Biochemist: How does a small protein grip a surface of exposed strand backbone and greasy side chains, bordered by charges? That is the problem posed by this site on FdhD, the formate dehydrogenase accessory sulfurtransferase from Methanomicrobiales.

The target sequence: MHCSLILQEGGEVVCGVEDMGRHTTVDKAVGIALLQGVNLGRCYLVCSGRLPIDMVAKVYRAGIPVMVSNNAAFAGGIGFAELVNMTLAGSVRPPG

The starting minibinder: QSRRYRRFRQIVENAEGEEIEWEFDAVISDSHSEREVRRIIRNLIRALQNNPELAAKFGFSDDSFNPYKYKLLQ

Backbone model:
């Protein structure tokens, strides 16, 4: 199972989506946020799992400027974020 | 300023008022500052602390999101 979460500025959760397909969680979360009328350019997307180039690019194309994961970002995803001037955070973790 | 993927540390208080040091790796766009990114991460962590069911879905279900864990261990 994969999960995506959209927060708006200030930390308020817009939505969370769980699905078997990682790309589907992003597509559904973006759709829900649009139906709620939020400005994606002022939102952050948090996902479960690794951050390869295709996941990072999808979030960028949706107009979301920040992507975060608890898992590792791959070199391709990092390179894409640098190329398009996007903020990408991976491996968010507690101490230990 | 270089847009390099590097490690950051972010202190976030738990429900007991204890400071917990989180880590994350990031590349920061020219449109953001380090301070803004730290605020984003803090807000995320606080949102997950306030919603343990949501936190579990992202694999953050360990005891660092349980506000009562540190009483039992301290």

Structural biologist: Every structure and binding effect we discuss is computed, not measured. In the starting model, the binder's second strand pairs with target L88, G90 and R93, while its helices cover a nonpolar patch around target L5, V46 and V68.

Biochemist: Each round edits the binder, beginning with this design as the baseline. What do F24E, I28L and L54G do?

Structural biologist: They are predicted to diminish binding sharply. F24 rests on target V92 and L54 on target L5 and V13, while I28 only grazes the target. The variant has no reliable pose, so the cost of removing those greasy side chains is only an inference.

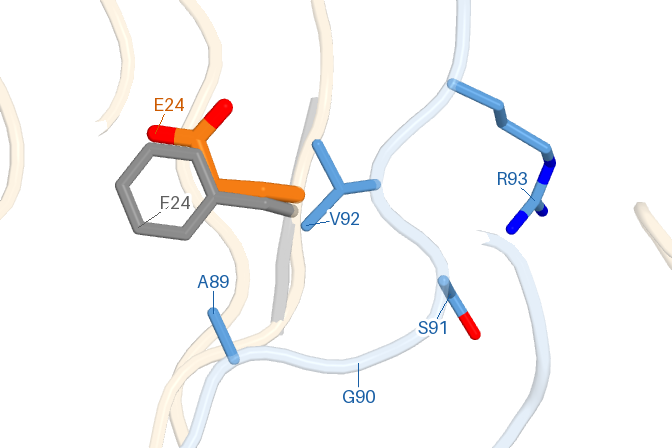
F24E near target V92, with the old side chain gray, the new one orange and target residues blue. These views use one predicted model apiece and draw its polar contacts as dashes; the text follows the consensus of the predictions, so the two can differ.

Biochemist: And R7A, F24M and I40V?

Structural biologist: Expected to hurt badly. A7 leaves target R93 and M24 still meets target V92, but the shorter V40 loses target V66. Binder F58 and F60 also slip from target N70, suggesting a wider disturbance.

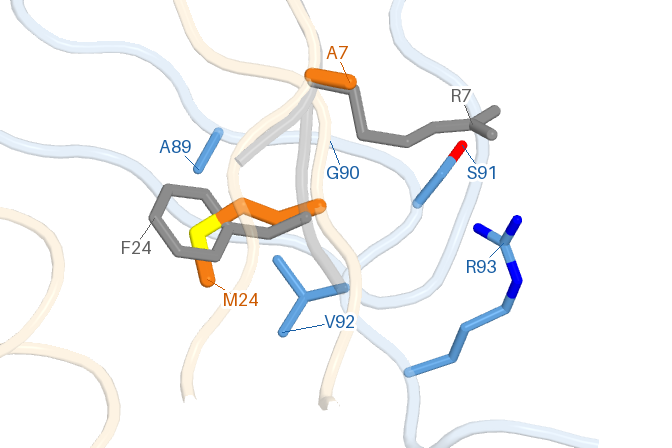
F24M and R7A beside target V92 and R93.

Biochemist: What about R7K, D25L and S29E?

Structural biologist: That set is predicted to destabilize the complex greatly. L25 keeps the strand pairing but cannot form the salt bridge to target R93, a plausible cost. E29 loses serine's side-chain hydrogen bond to target T87, and K7 makes no lasting contact.

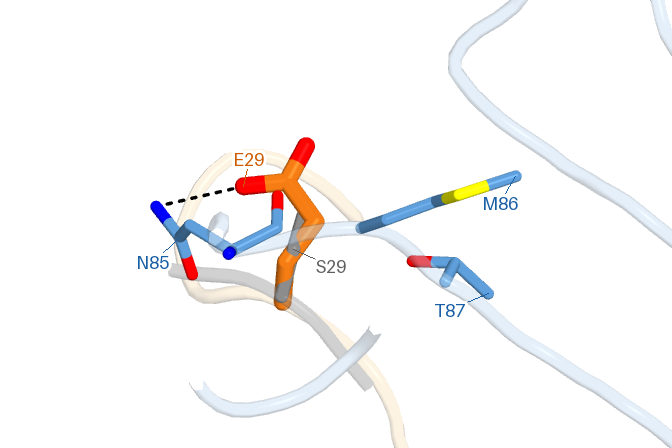
S29E with target N85, M86 and T87.

Biochemist: R3F, I28M and S29N?

Structural biologist: Predicted to be strongly deleterious. F3 gives up arginine's hydrogen bond to the backbone of target E82. In the loop after the pairing strand, N29 trades a side-chain bond to target T87 for one to target N85, while M28 stays peripheral. No single cause stands out.

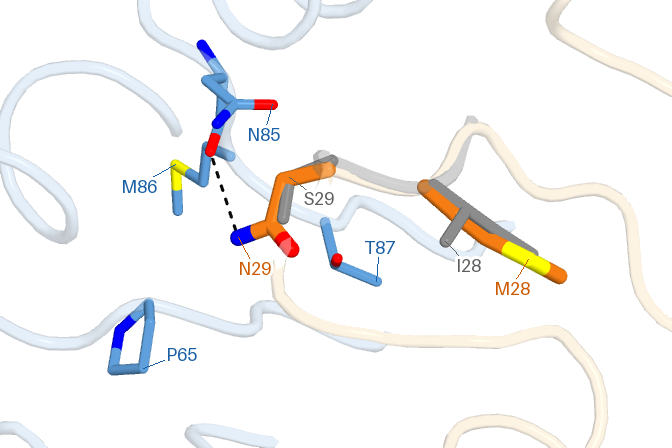
S29N and I28M near target N85, M86 and T87.

Biochemist: How do I20V, I40M and A47L fare?

Structural biologist: They are predicted to boost binding, and become the baseline. In the first helix, M40 keeps target Y44 and V66, reaches target E9 and adds a backbone hydrogen bond to Y44. L47 settles against target V13, which alanine only brushed, and V20 retains target P95. Longer helix side chains may fill the space better, though the edits share the credit.

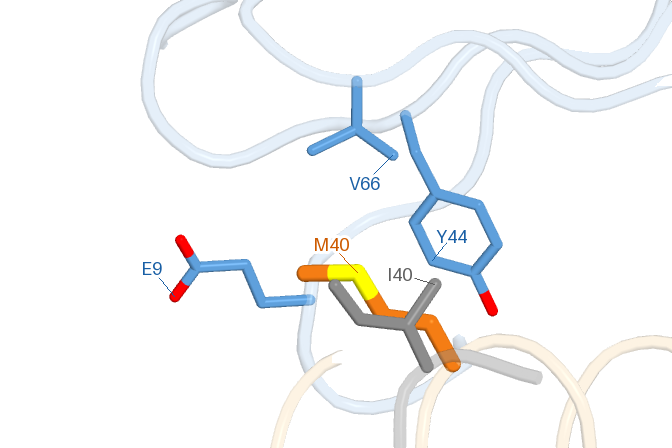
I40M among target E9, Y44 and V66.

Biochemist: Then D30E, I41E and L44E?

Structural biologist: A large loss of binding is predicted. E41 largely withdraws from target V68, and E44 puts a carboxylate against target V46. Stripping water from charges on a greasy surface is probably costly. In the loop, E30 keeps its backbone bond to target N85.

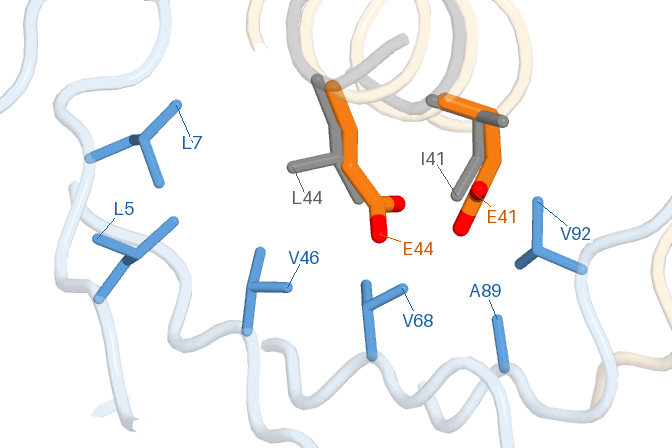
L44E and I41E facing target V46 and V68.

Biochemist: What happens with R7K, L54I and F58I?

Structural biologist: They are predicted to be neutral, so the baseline stays. K7 remains near target R93, and I54 still meets target L5. In the second helix, I58 covers the same target patch as phenylalanine, including C3, L5 and V46, while binder G59 takes over the backbone bond to target N70. An aromatic ring seems optional here.

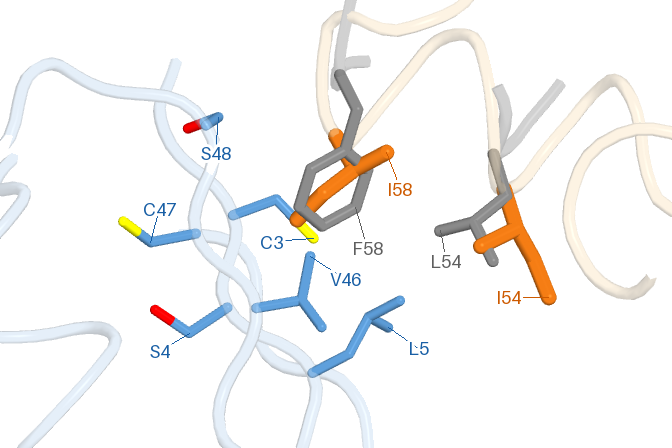
F58I and L54I near target C3, L5 and V46.

Biochemist: And F8H, S29G and L44F?

Structural biologist: These are predicted to stabilize the complex, and are carried into the baseline. F44 spans target L5 as well as V46, plausibly filling the patch better. G29 keeps the backbone bond to target T87, so serine's hydroxyl looks dispensable, and binder H32 switches its hydrogen bond from target T87 to E9. Position 8 has no lasting target contact either way.

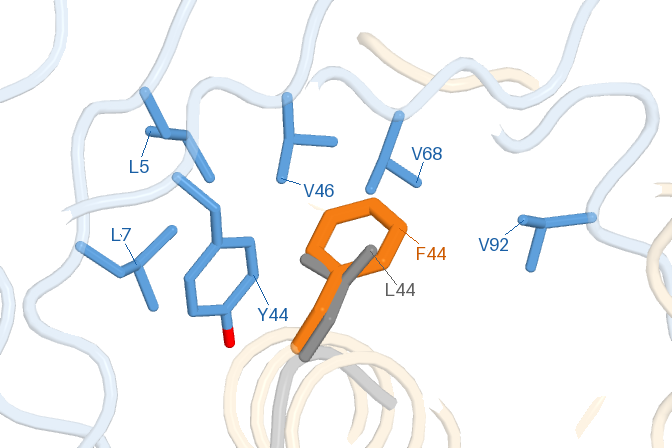
L44F beside target L5 and V46.

Biochemist: R7K, H32F and F58A?

Structural biologist: Expected to hurt. Alanine is too short to cover the patch under F58, losing target L5, V46 and C47. F32 adds surface contact but cannot hydrogen-bond to target E9, and K7 drifts from target R93.

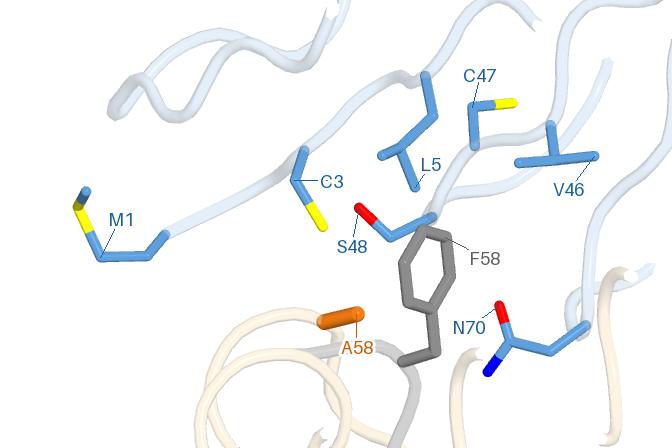
F58A with target C3, L5, V46 and C47.

Biochemist: What of A26F, D30N and F44N?

Structural biologist: Together they are predicted to diminish binding severely. The small, polar N44 loses target L5 and seems ill suited to its oily surroundings. F26 still meets target A89 and N30 still meets target N85, but binder D25 loses its salt bridge to target R93.

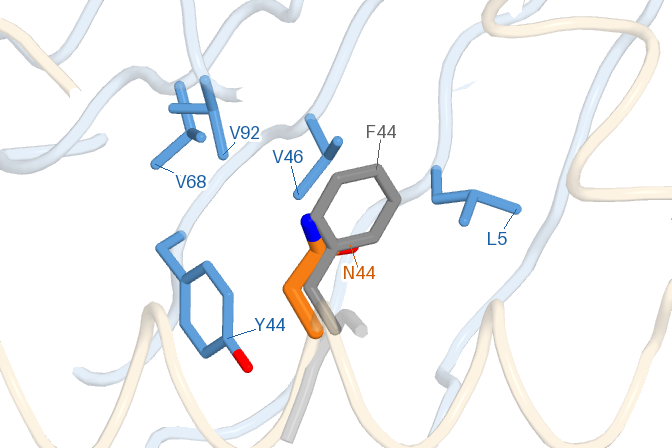
F44N near target L5 and V46.

Biochemist: Y5R, R7W and L54A?

Structural biologist: The combination is predicted to be highly deleterious. R5 keeps target I78 but loses tyrosine's contact with target A73 and its hydrogen bond to target G90. A54 falls short of target L5, and W7 finds no partner. The salt bridges from binder E23 and D25 to target R93 also disappear.

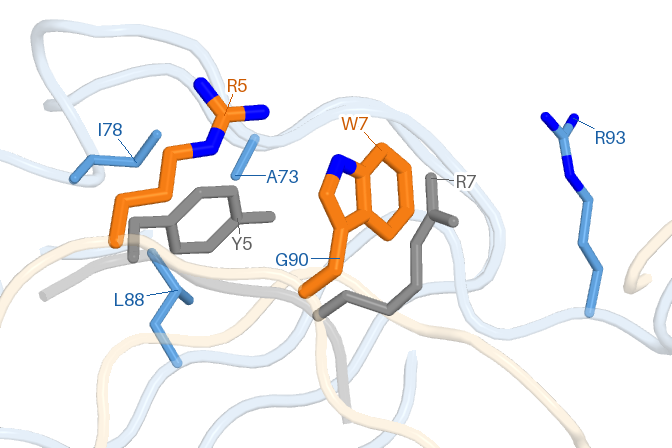
Y5R and R7W with target A73, I78, G90 and R93.

Biochemist: How about E21I, I28V and I41Y?

Structural biologist: They are predicted to destabilize the complex markedly. Y41 keeps target V92 but loses V68, and binder I45 comes off V92. Tyrosine may be too bulky for this spot. Positions 21 and 28 remain on the fringe.

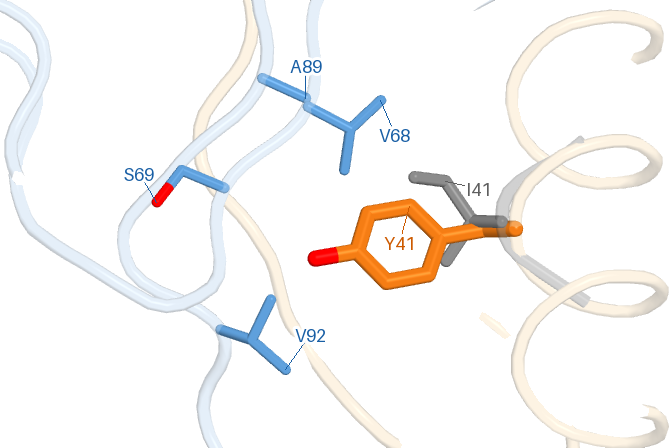
I41Y near target V68 and V92.

Biochemist: And N43D, L54I and K57L?

Structural biologist: Binding is predicted to be essentially unchanged, and the baseline stands. D43 still lies against target G11, while I54 loosens on target L5. L57 keeps touching target C3 and E18 without lysine's salt bridge, suggesting that this charge pair matters little.

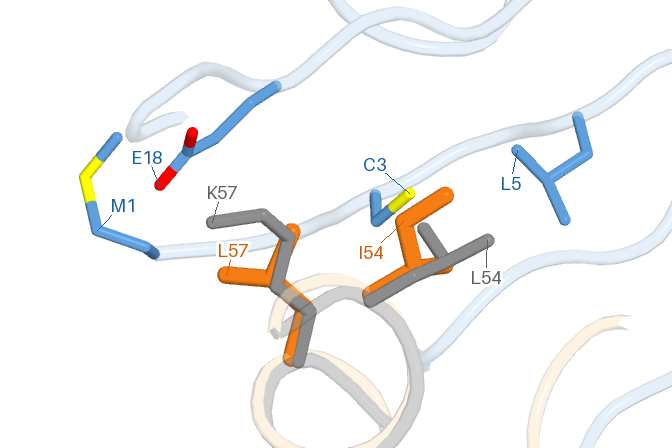
K57L and L54I beside target C3, L5 and E18.

Biochemist: R7D, E21K and I28V?

Structural biologist: These are expected to hurt. D7 removes a positive charge near target R93 but forms no salt bridge, while K21 and V28 only skim target P95 and T87, as before. The contacts do not explain the loss.

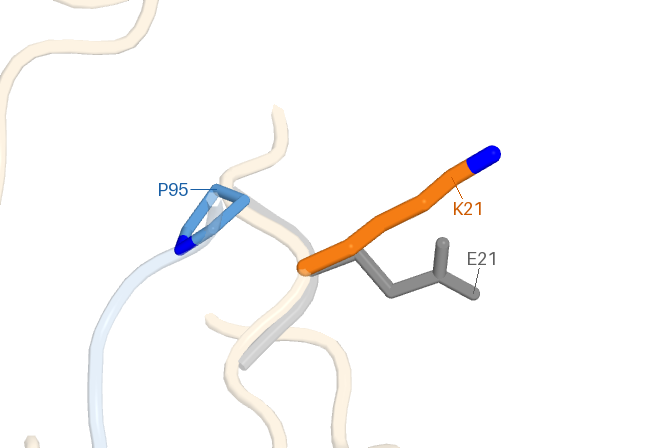
E21K near target P95.

Biochemist: What follows from D30P, N43P and L73Q?

Structural biologist: They are predicted to diminish binding. Proline has no amide hydrogen, and P30 loses the backbone bond to target N85. P43 still meets target G11 but may strain the first helix, where V37 and I45 lose target contacts. Position 73 stays off the interface.

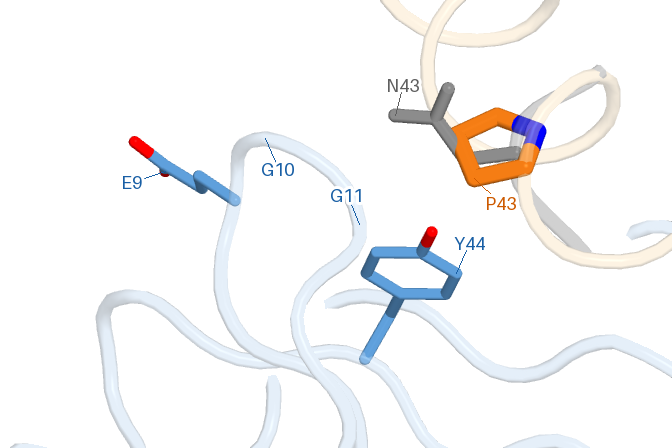
N43P beside target E9, G10 and G11.

Biochemist: I28T, F58L and F60V?

Structural biologist: Expected to hurt considerably. V60 loses target P94 and scarcely reaches target N70, while L58 keeps most of its patch and T28 stays marginal. Since isoleucine is tolerated at 58, the shrunken position 60 is a reasonable suspect, although binder D25 also loses its salt bridge.

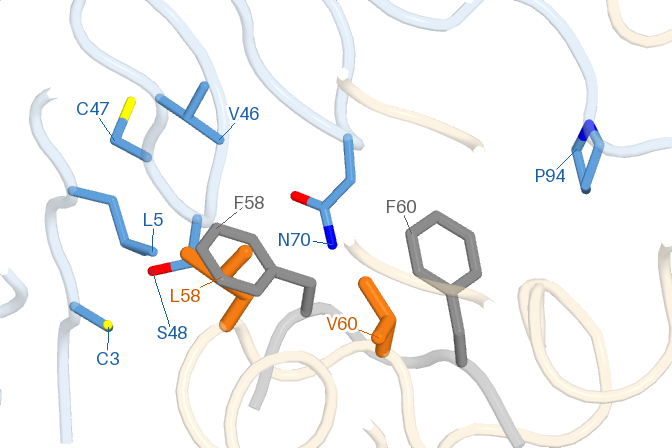
F58L and F60V with target L5, V46, N70 and P94.

Biochemist: And R7Y, E23Q and F24Y?

Structural biologist: They are predicted to be neutral, leaving the baseline in place. Q23 loses its salt bridge to target R93 but keeps the backbone pairing, and D25 still supplies a countercharge. Y24 loses target A89 yet holds a ring against target V92. Y7 just brushes R93.

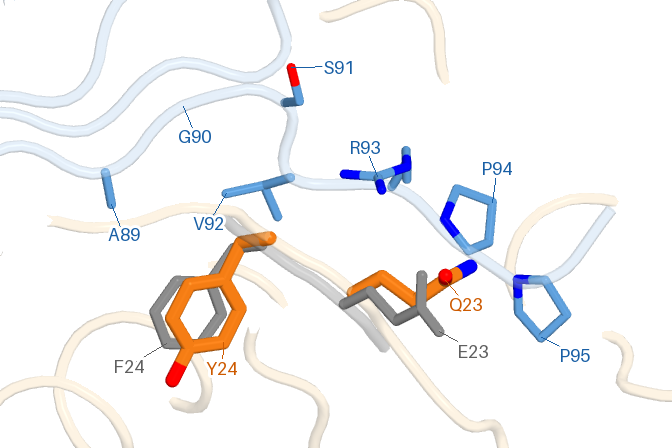
E23Q and F24Y near target V92 and R93.

Biochemist: What about I41E, F58W and S64E?

Structural biologist: They are predicted to be severely deleterious. In the baseline, I41 meets target V68 and V92, F58 fills its patch, and S64 touches target P94. The variant cannot be placed with confidence, so a buried charge at 41 and crowding at 58 remain guesses.

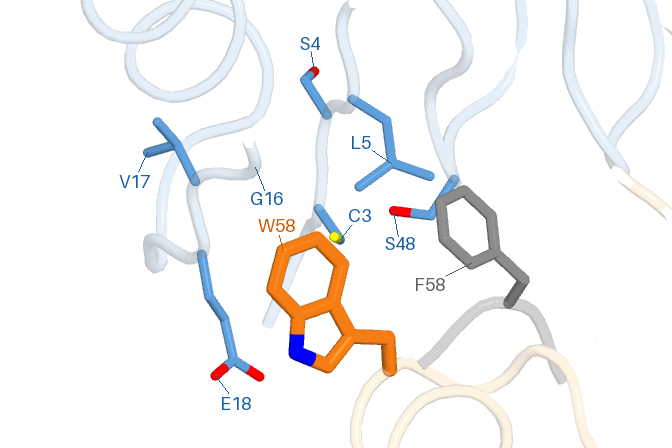
F58W, with the variant laid onto the baseline's pose, near target C3, L5 and S48.

Biochemist: Which design comes out best overall?

Structural biologist: The one carrying F8H, I20V, S29G, I40M, L44F and A47L. It is predicted to bind far better than the start, with a confidently modelled interface.

Its sequence: QSRRYRRHRQIVENAEGEEVEWEFDAVIGDSHSEREVRRMIRNFIRLLQNNPELAAKFGFSDDSFNPYKYKLLQ

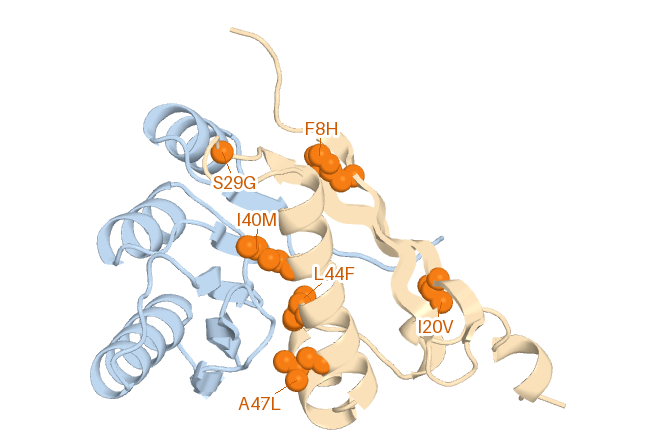
The final complex, target pale blue and binder pale orange, with side chains that differ from the start as orange spheres.

Biochemist: So what does this target want from a binder?

Structural biologist: The predictions favor a strand paired through binder positions 23, 25 and 27, with an aromatic ring at 24 against target V92 and aspartate at 25 facing target R93. Every modelled variant that loses that salt bridge fares much worse, whereas the bridges from 23 and 57 look expendable.

On the helices, they favor nonpolar side chains that fit: methionine at 40, isoleucine at 41, phenylalanine at 44, leucine at 47, leucine or isoleucine at 54, and phenylalanine or isoleucine at 58. In the loops, they favor Y5, F60 and a small residue at 29.

They disfavor charged or polar residues at 41 and 44, tyrosine at 41, very short side chains at 54 and 58, and prolines at 30 and 43. Because the edits always come in groups, each single-position preference remains an inference.